A tryptophan on a short helical turn stands out in this site, which is otherwise made of loops and strands rich in aromatic side chains. The target is tumor necrosis factor ligand superfamily member 11 from snakes (Serpentes).

Target sequence: MTAGTGKVNLTCWHHDKGWANVLNMTFSDGKLIANHDGFYYLYANVCFRHHETLGNLTGQTLQLMVYVIKTDVKRRNSVILMKGGSTKNWSGDSEFHFFSVNVGGFFKLKSGEIVSIQVSYPSLLDHSPEGTYFGAFKIRDSD

Starting minibinder, 79 residues: GLALEVRMEPVKSQASPETAEAVRRNVIPRIQAAAPEVIRHLRLAGAKVGEELTVDLLPQLADGKLIRYELKLKIVPAN

Predicted structure:
């Protein structure tokens, strides 16, 4: 079963007003770039919403997944740092409210590595900021 | 054991105080859920129990508006 591919766009902060944490990480085109080697805490919450306007989802089994991906651009190598999700079956009186996927963890990143978020079924995303968000901080240098 | 004390205060906000508080309520528990690993990494970095450290948190985005917080972490005794 293949997860749908998409990006949660962590709205670009192209405004140069000293808002970004440029000492340790940079946002660029919806991606988080590590500026220094170190151990980072990464967290994301992604909310999926059952939309009545999507017609009949009855009989479908959906894997609502969130993947946090690390990419080494020079080596063109990507790995999944963490993933979360749930399988939803629409064959009954399924709850049509929000379903939230929450992931978080500590990871060693090297300078220049990129962190991005991919989701299954991007058409089901609730883009509200209180339900879908991503954050990070560097806790310490690596050895 | 040890516990983690987390203080997260807006220092610059394009959003209302109510929105900044809502974001804070979402993020603090997430950091607290990682407390054992936060504490471990802080101790590896040389932090002492009772020492308050400022950590740069990526500015948070809420409804198209940015909020910069000052994040302070302290290792404290549990109880």
């Amino acid at each position: 079963m293949t997860a749908g591919t998409g990006k949660v766009n962590l709205t670009c902060w192209h405004h140069d007003k000293g808002w970004a944490n440029v000492l340790n990480m940079t946002f660029s085109d919806g991606k988080l770039i590590a500026n220094h080697d170190g151990f980072y805490y990464l967290y994301a919450n992604v909310c999926f919403r059952h939309h009545e306007t999507l017609g009949n989802l009855t009989g479908q089994t959906l894997q609502l997944m969130v993947y946090v991906i690390k990419t080494d651009v020079k080596r063109r190598n990507s790995v999944i740092l963490m993933k979360g999700g749930s399988t939803k079956n629409w064959s009954g009186d399924s709850e049509f409210h929000f379903f939230s996927v929450n992931v978080g963890g500590f990871f060693k990143l090297k300078s220049g590595e990129i962190v991005s978020i991919q989701v299954s079924y991007p058409s089901l995303l609730d883009h509200s900021p209180e339900g879908t968000y991503f954050g990070a901080f560097k806790i310490r240098d690596s050895d | 054991g040890l516990a983690l004390e987390v203080r997260m205060e807006p220092v610059k906000s394009q959003a209302s105080p109510e929105t900044a508080e809502a974001v804070r309520r979402n993020v603090i528990p997430r950091i607290q859920a990682a407390a054992p690993e936060v504490i471990r990494h802080l101790r590896l970095a040389g932090a002492k129990v009772g020492e308050e450290l400022t950590v740069d948190l990526l500015p948070q985005l809420a409804d198209g508006k940015l909020i910069r917080y000052e994040l302070k972490l302290k290792i404290v005794p549990a109880n």

All structures and binding effects here are computed, not measured.

At the start, the binder's first helix lies across target Y41, Y43 and F106, its second strand pairs with the backbone of target A136, and its first and third strands meet target W19. Each round makes replacements in the parent sequence, the best design so far.

## Round 1: R30Q+D56Y+L58Y

For the R30Q+D56Y+L58Y variant, predicted affinity falls sharply relative to the parent sequence. Beforehand, binder R30 hydrogen-bonds to target N45 and N102, binder L58 rests on target F27, and binder D56 only grazes the surface. The variant cannot be placed reliably, and no single replacement can be blamed.

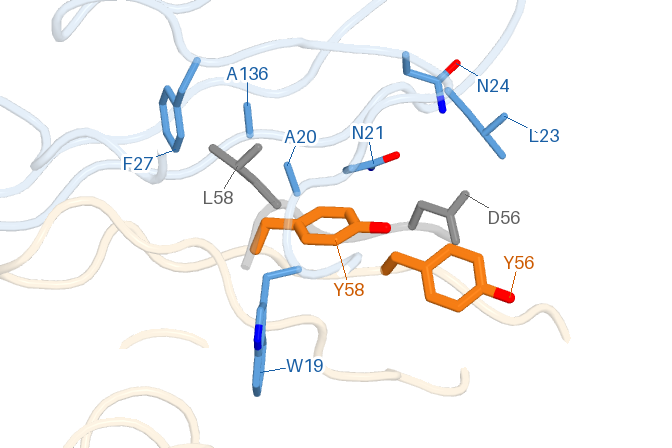
L58Y and D56Y laid onto the earlier pose, with old side chains gray, new ones orange and target residues, including W19, L23 and F27, blue. These views use one predicted model apiece and draw its polar contacts as dashes; only those that persist from model to model count as bonds in the text.

## Round 2: H41F

Consider H41F: modelled affinity is greatly lowered. Binder H41 sits among target F39, F106 and I139 and hydrogen-bonds to target R140. No dependable complex emerges with phenylalanine, whose larger rigid ring may fit poorly here.

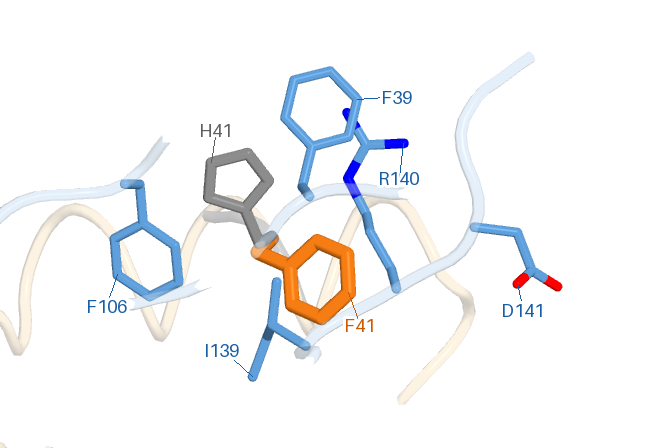
H41F laid onto the earlier pose, near target F39, F106, I139 and R140.

## Round 3: K12Y+E37L+L61K

After K12Y+E37L+L61K, the binder is expected to hold the target more loosely than the parent sequence does. Binder Y12 and L37 keep their respective partners, target W19 and F106, while binder K61 reaches target H14 and H15. Binder R30 loses its hydrogen bond to target N102, which may contribute.

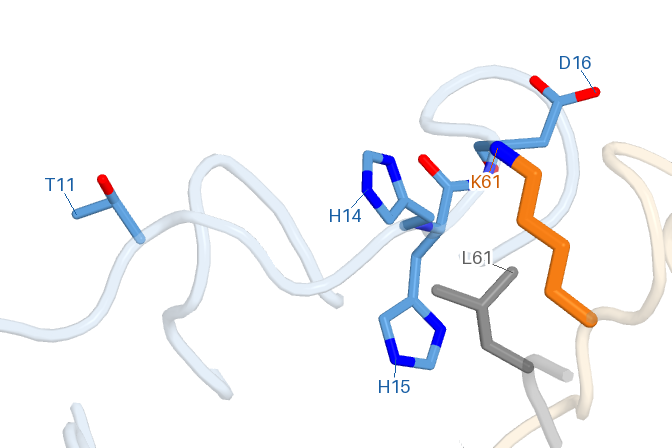
L61K beside target T11, H14, H15 and D16.

## Round 4: R68Q

Predicted binding after R68Q is weaker. Both side chains lie against target W19 from the binder's third strand, so the contacts do not explain the drop. Arginine's flat, charged tip may suit the tryptophan ring better.

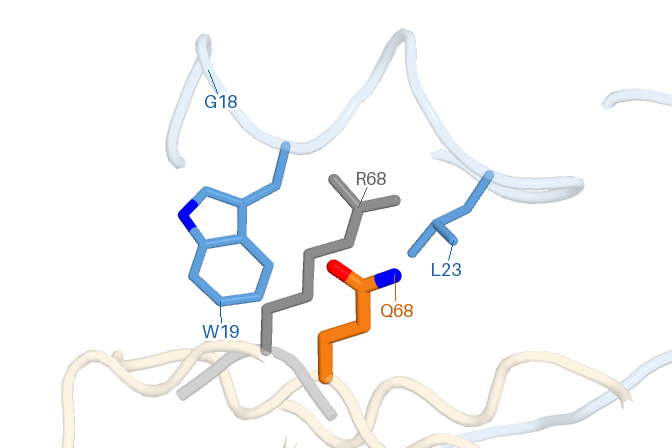
R68Q beside target G18, W19 and L23.

## Round 5: S13E

According to the structural model, S13E greatly decreases binding. Binder S13, on the first strand, only brushes target W19, and the variant has no trustworthy placement. So slight a contact leaves the cause unclear.

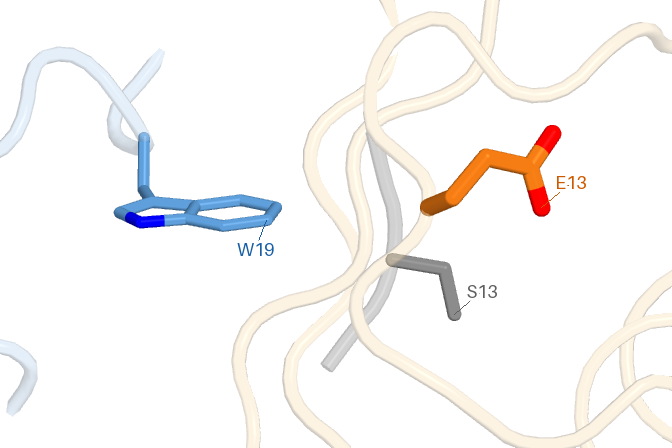
S13E laid onto the earlier pose, near target W19.

## Round 6: S13M+V27Y+D63S

For the S13M+V27Y+D63S variant, computed affinity falls steeply. In the parent sequence, V27 meets target Y43 and D63 meets target P129; afterward, the binding geometry is uncertain. Tyrosine may crowd the helix face, though its effect is not isolated.

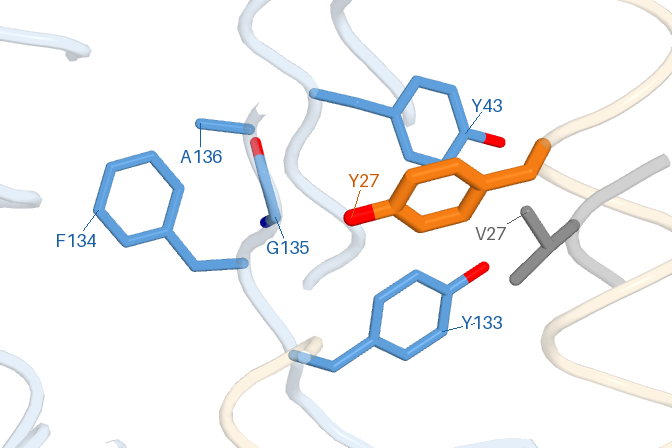
V27Y near target Y43, Y133 and F134.

## Round 7: P29A

Consider P29A: predicted affinity is neither clearly raised nor lowered. Neither residue at this helix position makes lasting contact with the target, which plausibly explains the tolerance. The replacement is not kept.

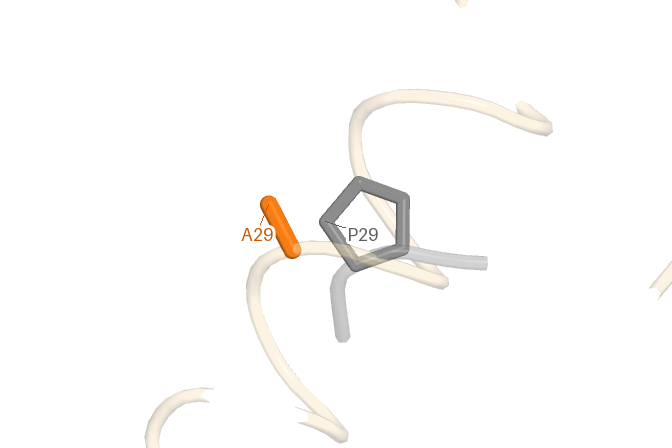
P29A, with no target residue close enough to draw.

## Round 8: L44Q+L58M+L71F

After L44Q+L58M+L71F, the modelled binder holds on far more loosely. The original leucines touch target R140, F27 and F137, respectively. The variant finds no convincing fit, perhaps because several nonpolar surfaces change at once.

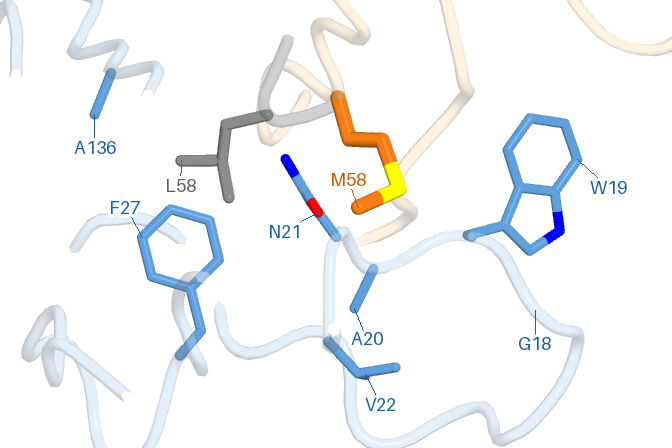
L58M laid onto the earlier pose, near target W19, F27 and A136.

## Round 9: E37D

Computed binding after E37D is weaker. The shorter acid still touches target F106, but binder H41 loses its hydrogen bond to target R140, as does binder R30 to target N102. This suggests that the helix seats less well.

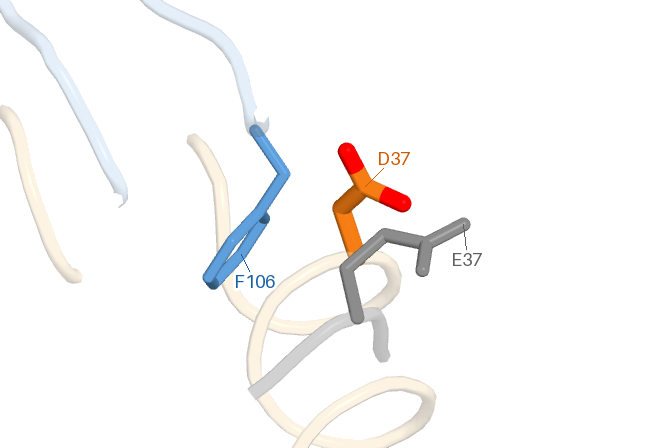
E37D beside target F106.

## Round 10: K12P

According to the structural model, K12P sharply decreases binding. Binder K12 lies along target W19, while the variant's position is unresolved. Proline lacks a backbone amide hydrogen and may distort the first strand.

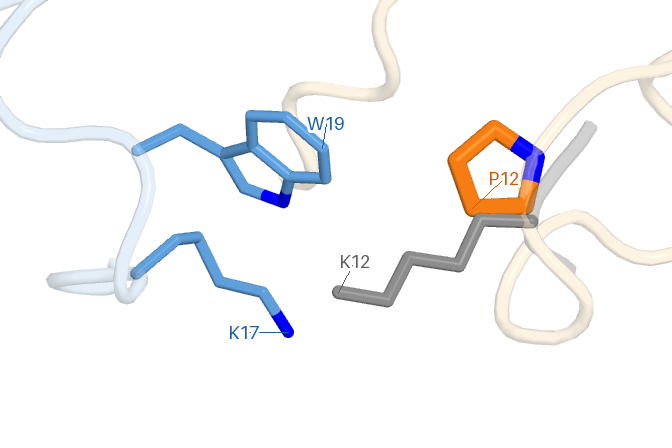
K12P near target K17 and W19.

## Round 11: K12Y+V27F+L61N

For the K12Y+V27F+L61N variant, predicted affinity falls a long way. Binder K12 and V27 originally contact target W19 and Y43, and no reliable arrangement follows the change. As in round 6, a ring at binder position 27 is suspect but not tested alone.

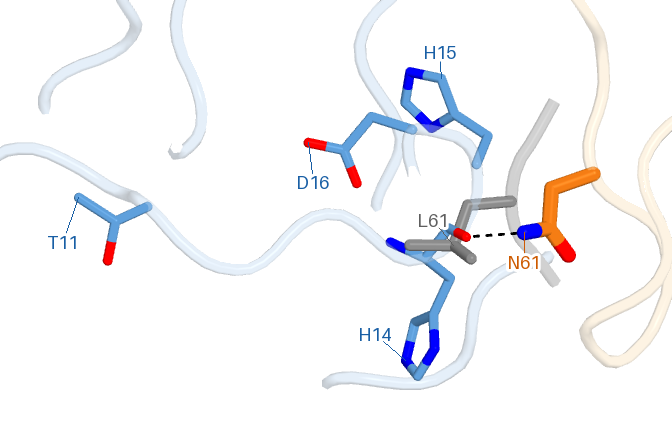
L61N near target T11, H14, H15 and D16.

## Round 12: N26D+A34Q+E37D

Consider N26D+A34Q+E37D: expected affinity is much lowered. These helix positions face target Y133, Y41 and F106, respectively, but the variant's contacts cannot be assigned. E37D is unfavorable alone, and the new charge or extra bulk may add to the cost.

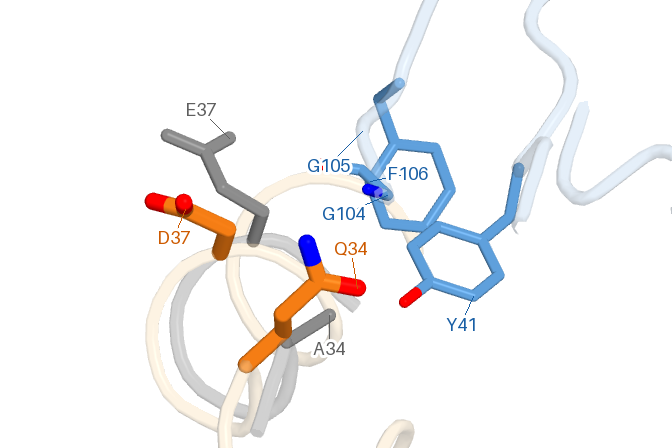
A34Q and E37D laid onto the earlier pose, near target Y41 and F106.

## Round 13: L71I

After L71I, the binder is predicted to hold on far more loosely. Isoleucine still touches target F137, yet binder H41 loses contact with target I139 and its hydrogen bond to target R140. Branching nearer the third strand's backbone may disturb how the helix sits.

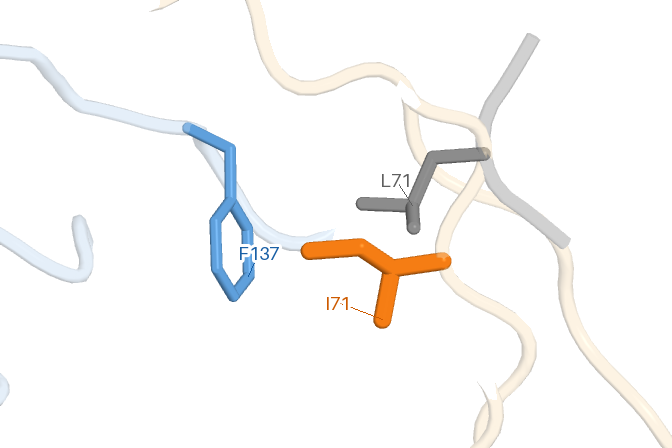
L71I beside target F137.

## Round 14: R30Q

Predicted binding after R30Q is stronger. Arginine lies on target Y43 and hydrogen-bonds to target N45 and N102; glutamine bonds to target Y41, N102 and the V103 backbone. A shorter, neutral amide that both donates and accepts hydrogen bonds seems to suit this polar patch. The loss in round 1 therefore probably involves the tyrosines. This variant becomes the parent sequence.

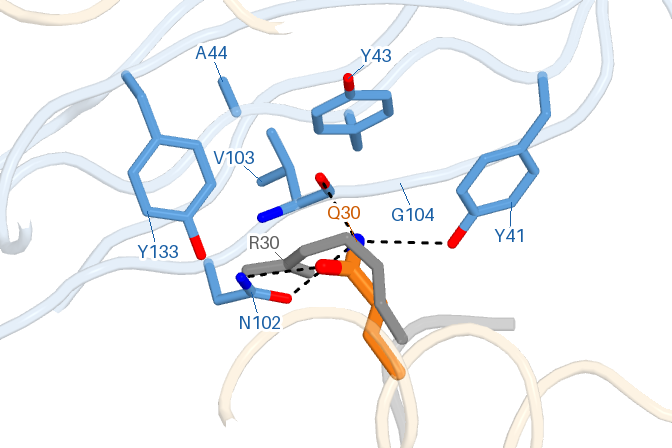
R30Q among target Y41, Y43, N102 and V103.

## Round 15: H41M+L53E+L61Q

According to the structural model, H41M+L53E+L61Q increases binding. Binder M41 keeps target F39 and F106 but gives up histidine's contacts with target I139 and R140. Binder E53 forms a salt bridge with that arginine, where leucine had no steady partner. Binder position 61 moves from target P129 and Y133 to target W13 and H14, bonding to the latter's backbone.

The binder shifts, and flexible packing plus charge pairing may explain the gain, though the credit cannot be divided. All three replacements are carried forward.

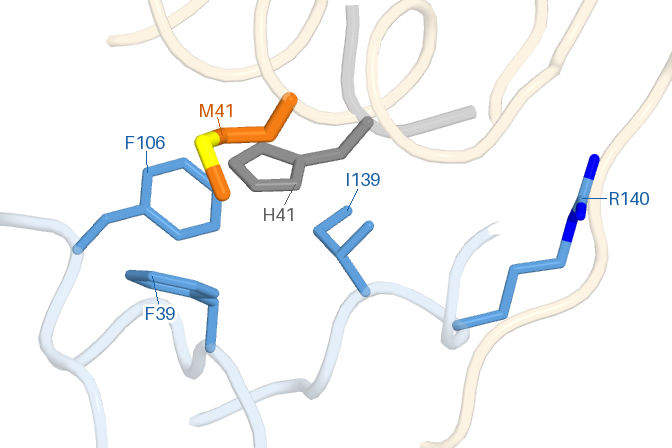
H41M near target F39, F106, I139 and R140.

## Round 16: K12A+Q14Y+L57W

For the K12A+Q14Y+L57W variant, computed affinity falls far below that of the parent sequence. The binder sits differently: its A12 stays on target W19, its Y14 leaves that ring to hydrogen-bond with target Y43, and its W57 loses leucine's contact with target F137. Tryptophan may be too bulky there, but any of the replacements could contribute.

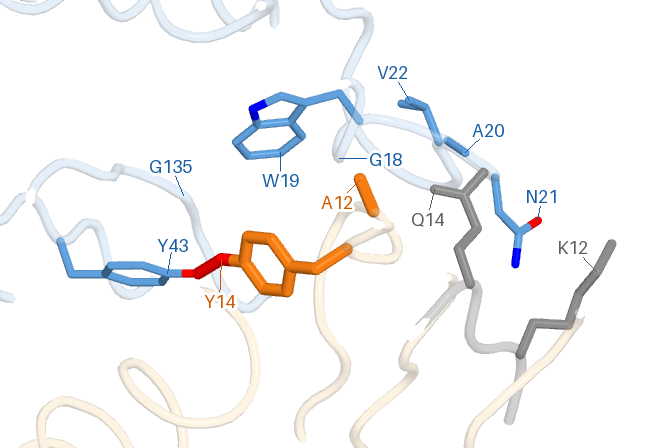
Q14Y and K12A near target W19 and Y43, with the old binder laid onto the new pose.

## Round 17: P59N

Consider P59N: relative to the parent sequence, predicted affinity is raised. Proline touches target W19, A20 and V22, whereas asparagine hydrogen-bonds to target Y43. The binder shifts, bringing its L57 onto target Y43 and its L58 onto target W19. Removing proline may also let the second strand pair more regularly with the target. The replacement is kept.

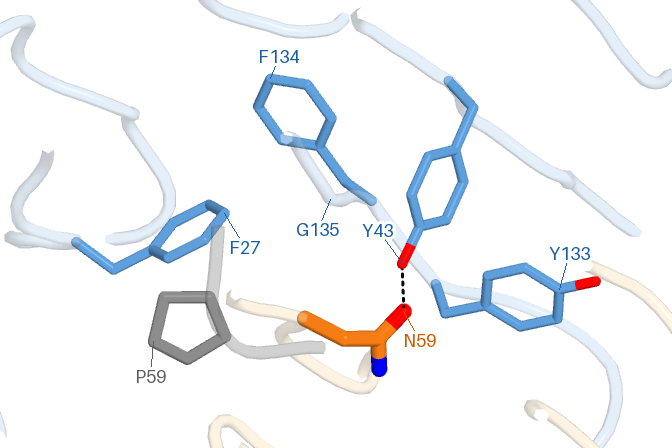
P59N near target Y43, Y133 and F134, with the old binder laid onto the new pose.

## The resulting design

The best design overall carries R30Q+H41M+L53E+P59N+L61Q. Its interface is modelled with confidence, and its predicted binding is far stronger than at the start.

Final sequence: GLALEVRMEPVKSQASPETAEAVRRNVIPQIQAAAPEVIRMLRLAGAKVGEEETVDLLNQQADGKLIRYELKLKIVPAN

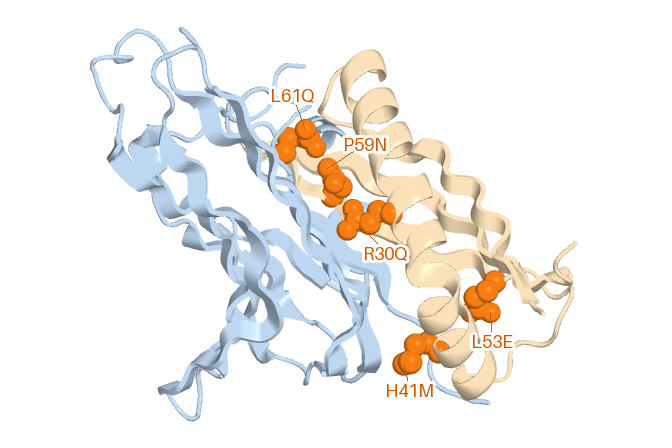
The final complex, with the target pale blue, the binder pale orange and side chains that differ from the start as orange spheres.

## What the target wants

The predictions favor a second strand that pairs with the target, with binder positions 58, 60 and 62 bonding backbone to backbone with target A136, F134 and T132. Around it they favor aliphatic side chains on the target's rings: binder I31, V55, L57, L71 and L73 on target F137, and binder L58 and L66 on target W19 and F27. The binder's long, basic K12 and R68 also cover that tryptophan.

Amides are favored at binder positions 30 and 59, for hydrogen bonds to target Y41, N102 and Y43. Methionine at binder position 41, glutamate at 53 opposite target R140, and glutamine at 61 are supported as a set.

In the binder, the predictions argue against proline at 12 or 59, glutamate at 13, aspartate at 37, phenylalanine at 41, glutamine at 68 and isoleucine at 71. Large rings at 27 and 56 to 58 also look unfavorable, though they appear only alongside other replacements.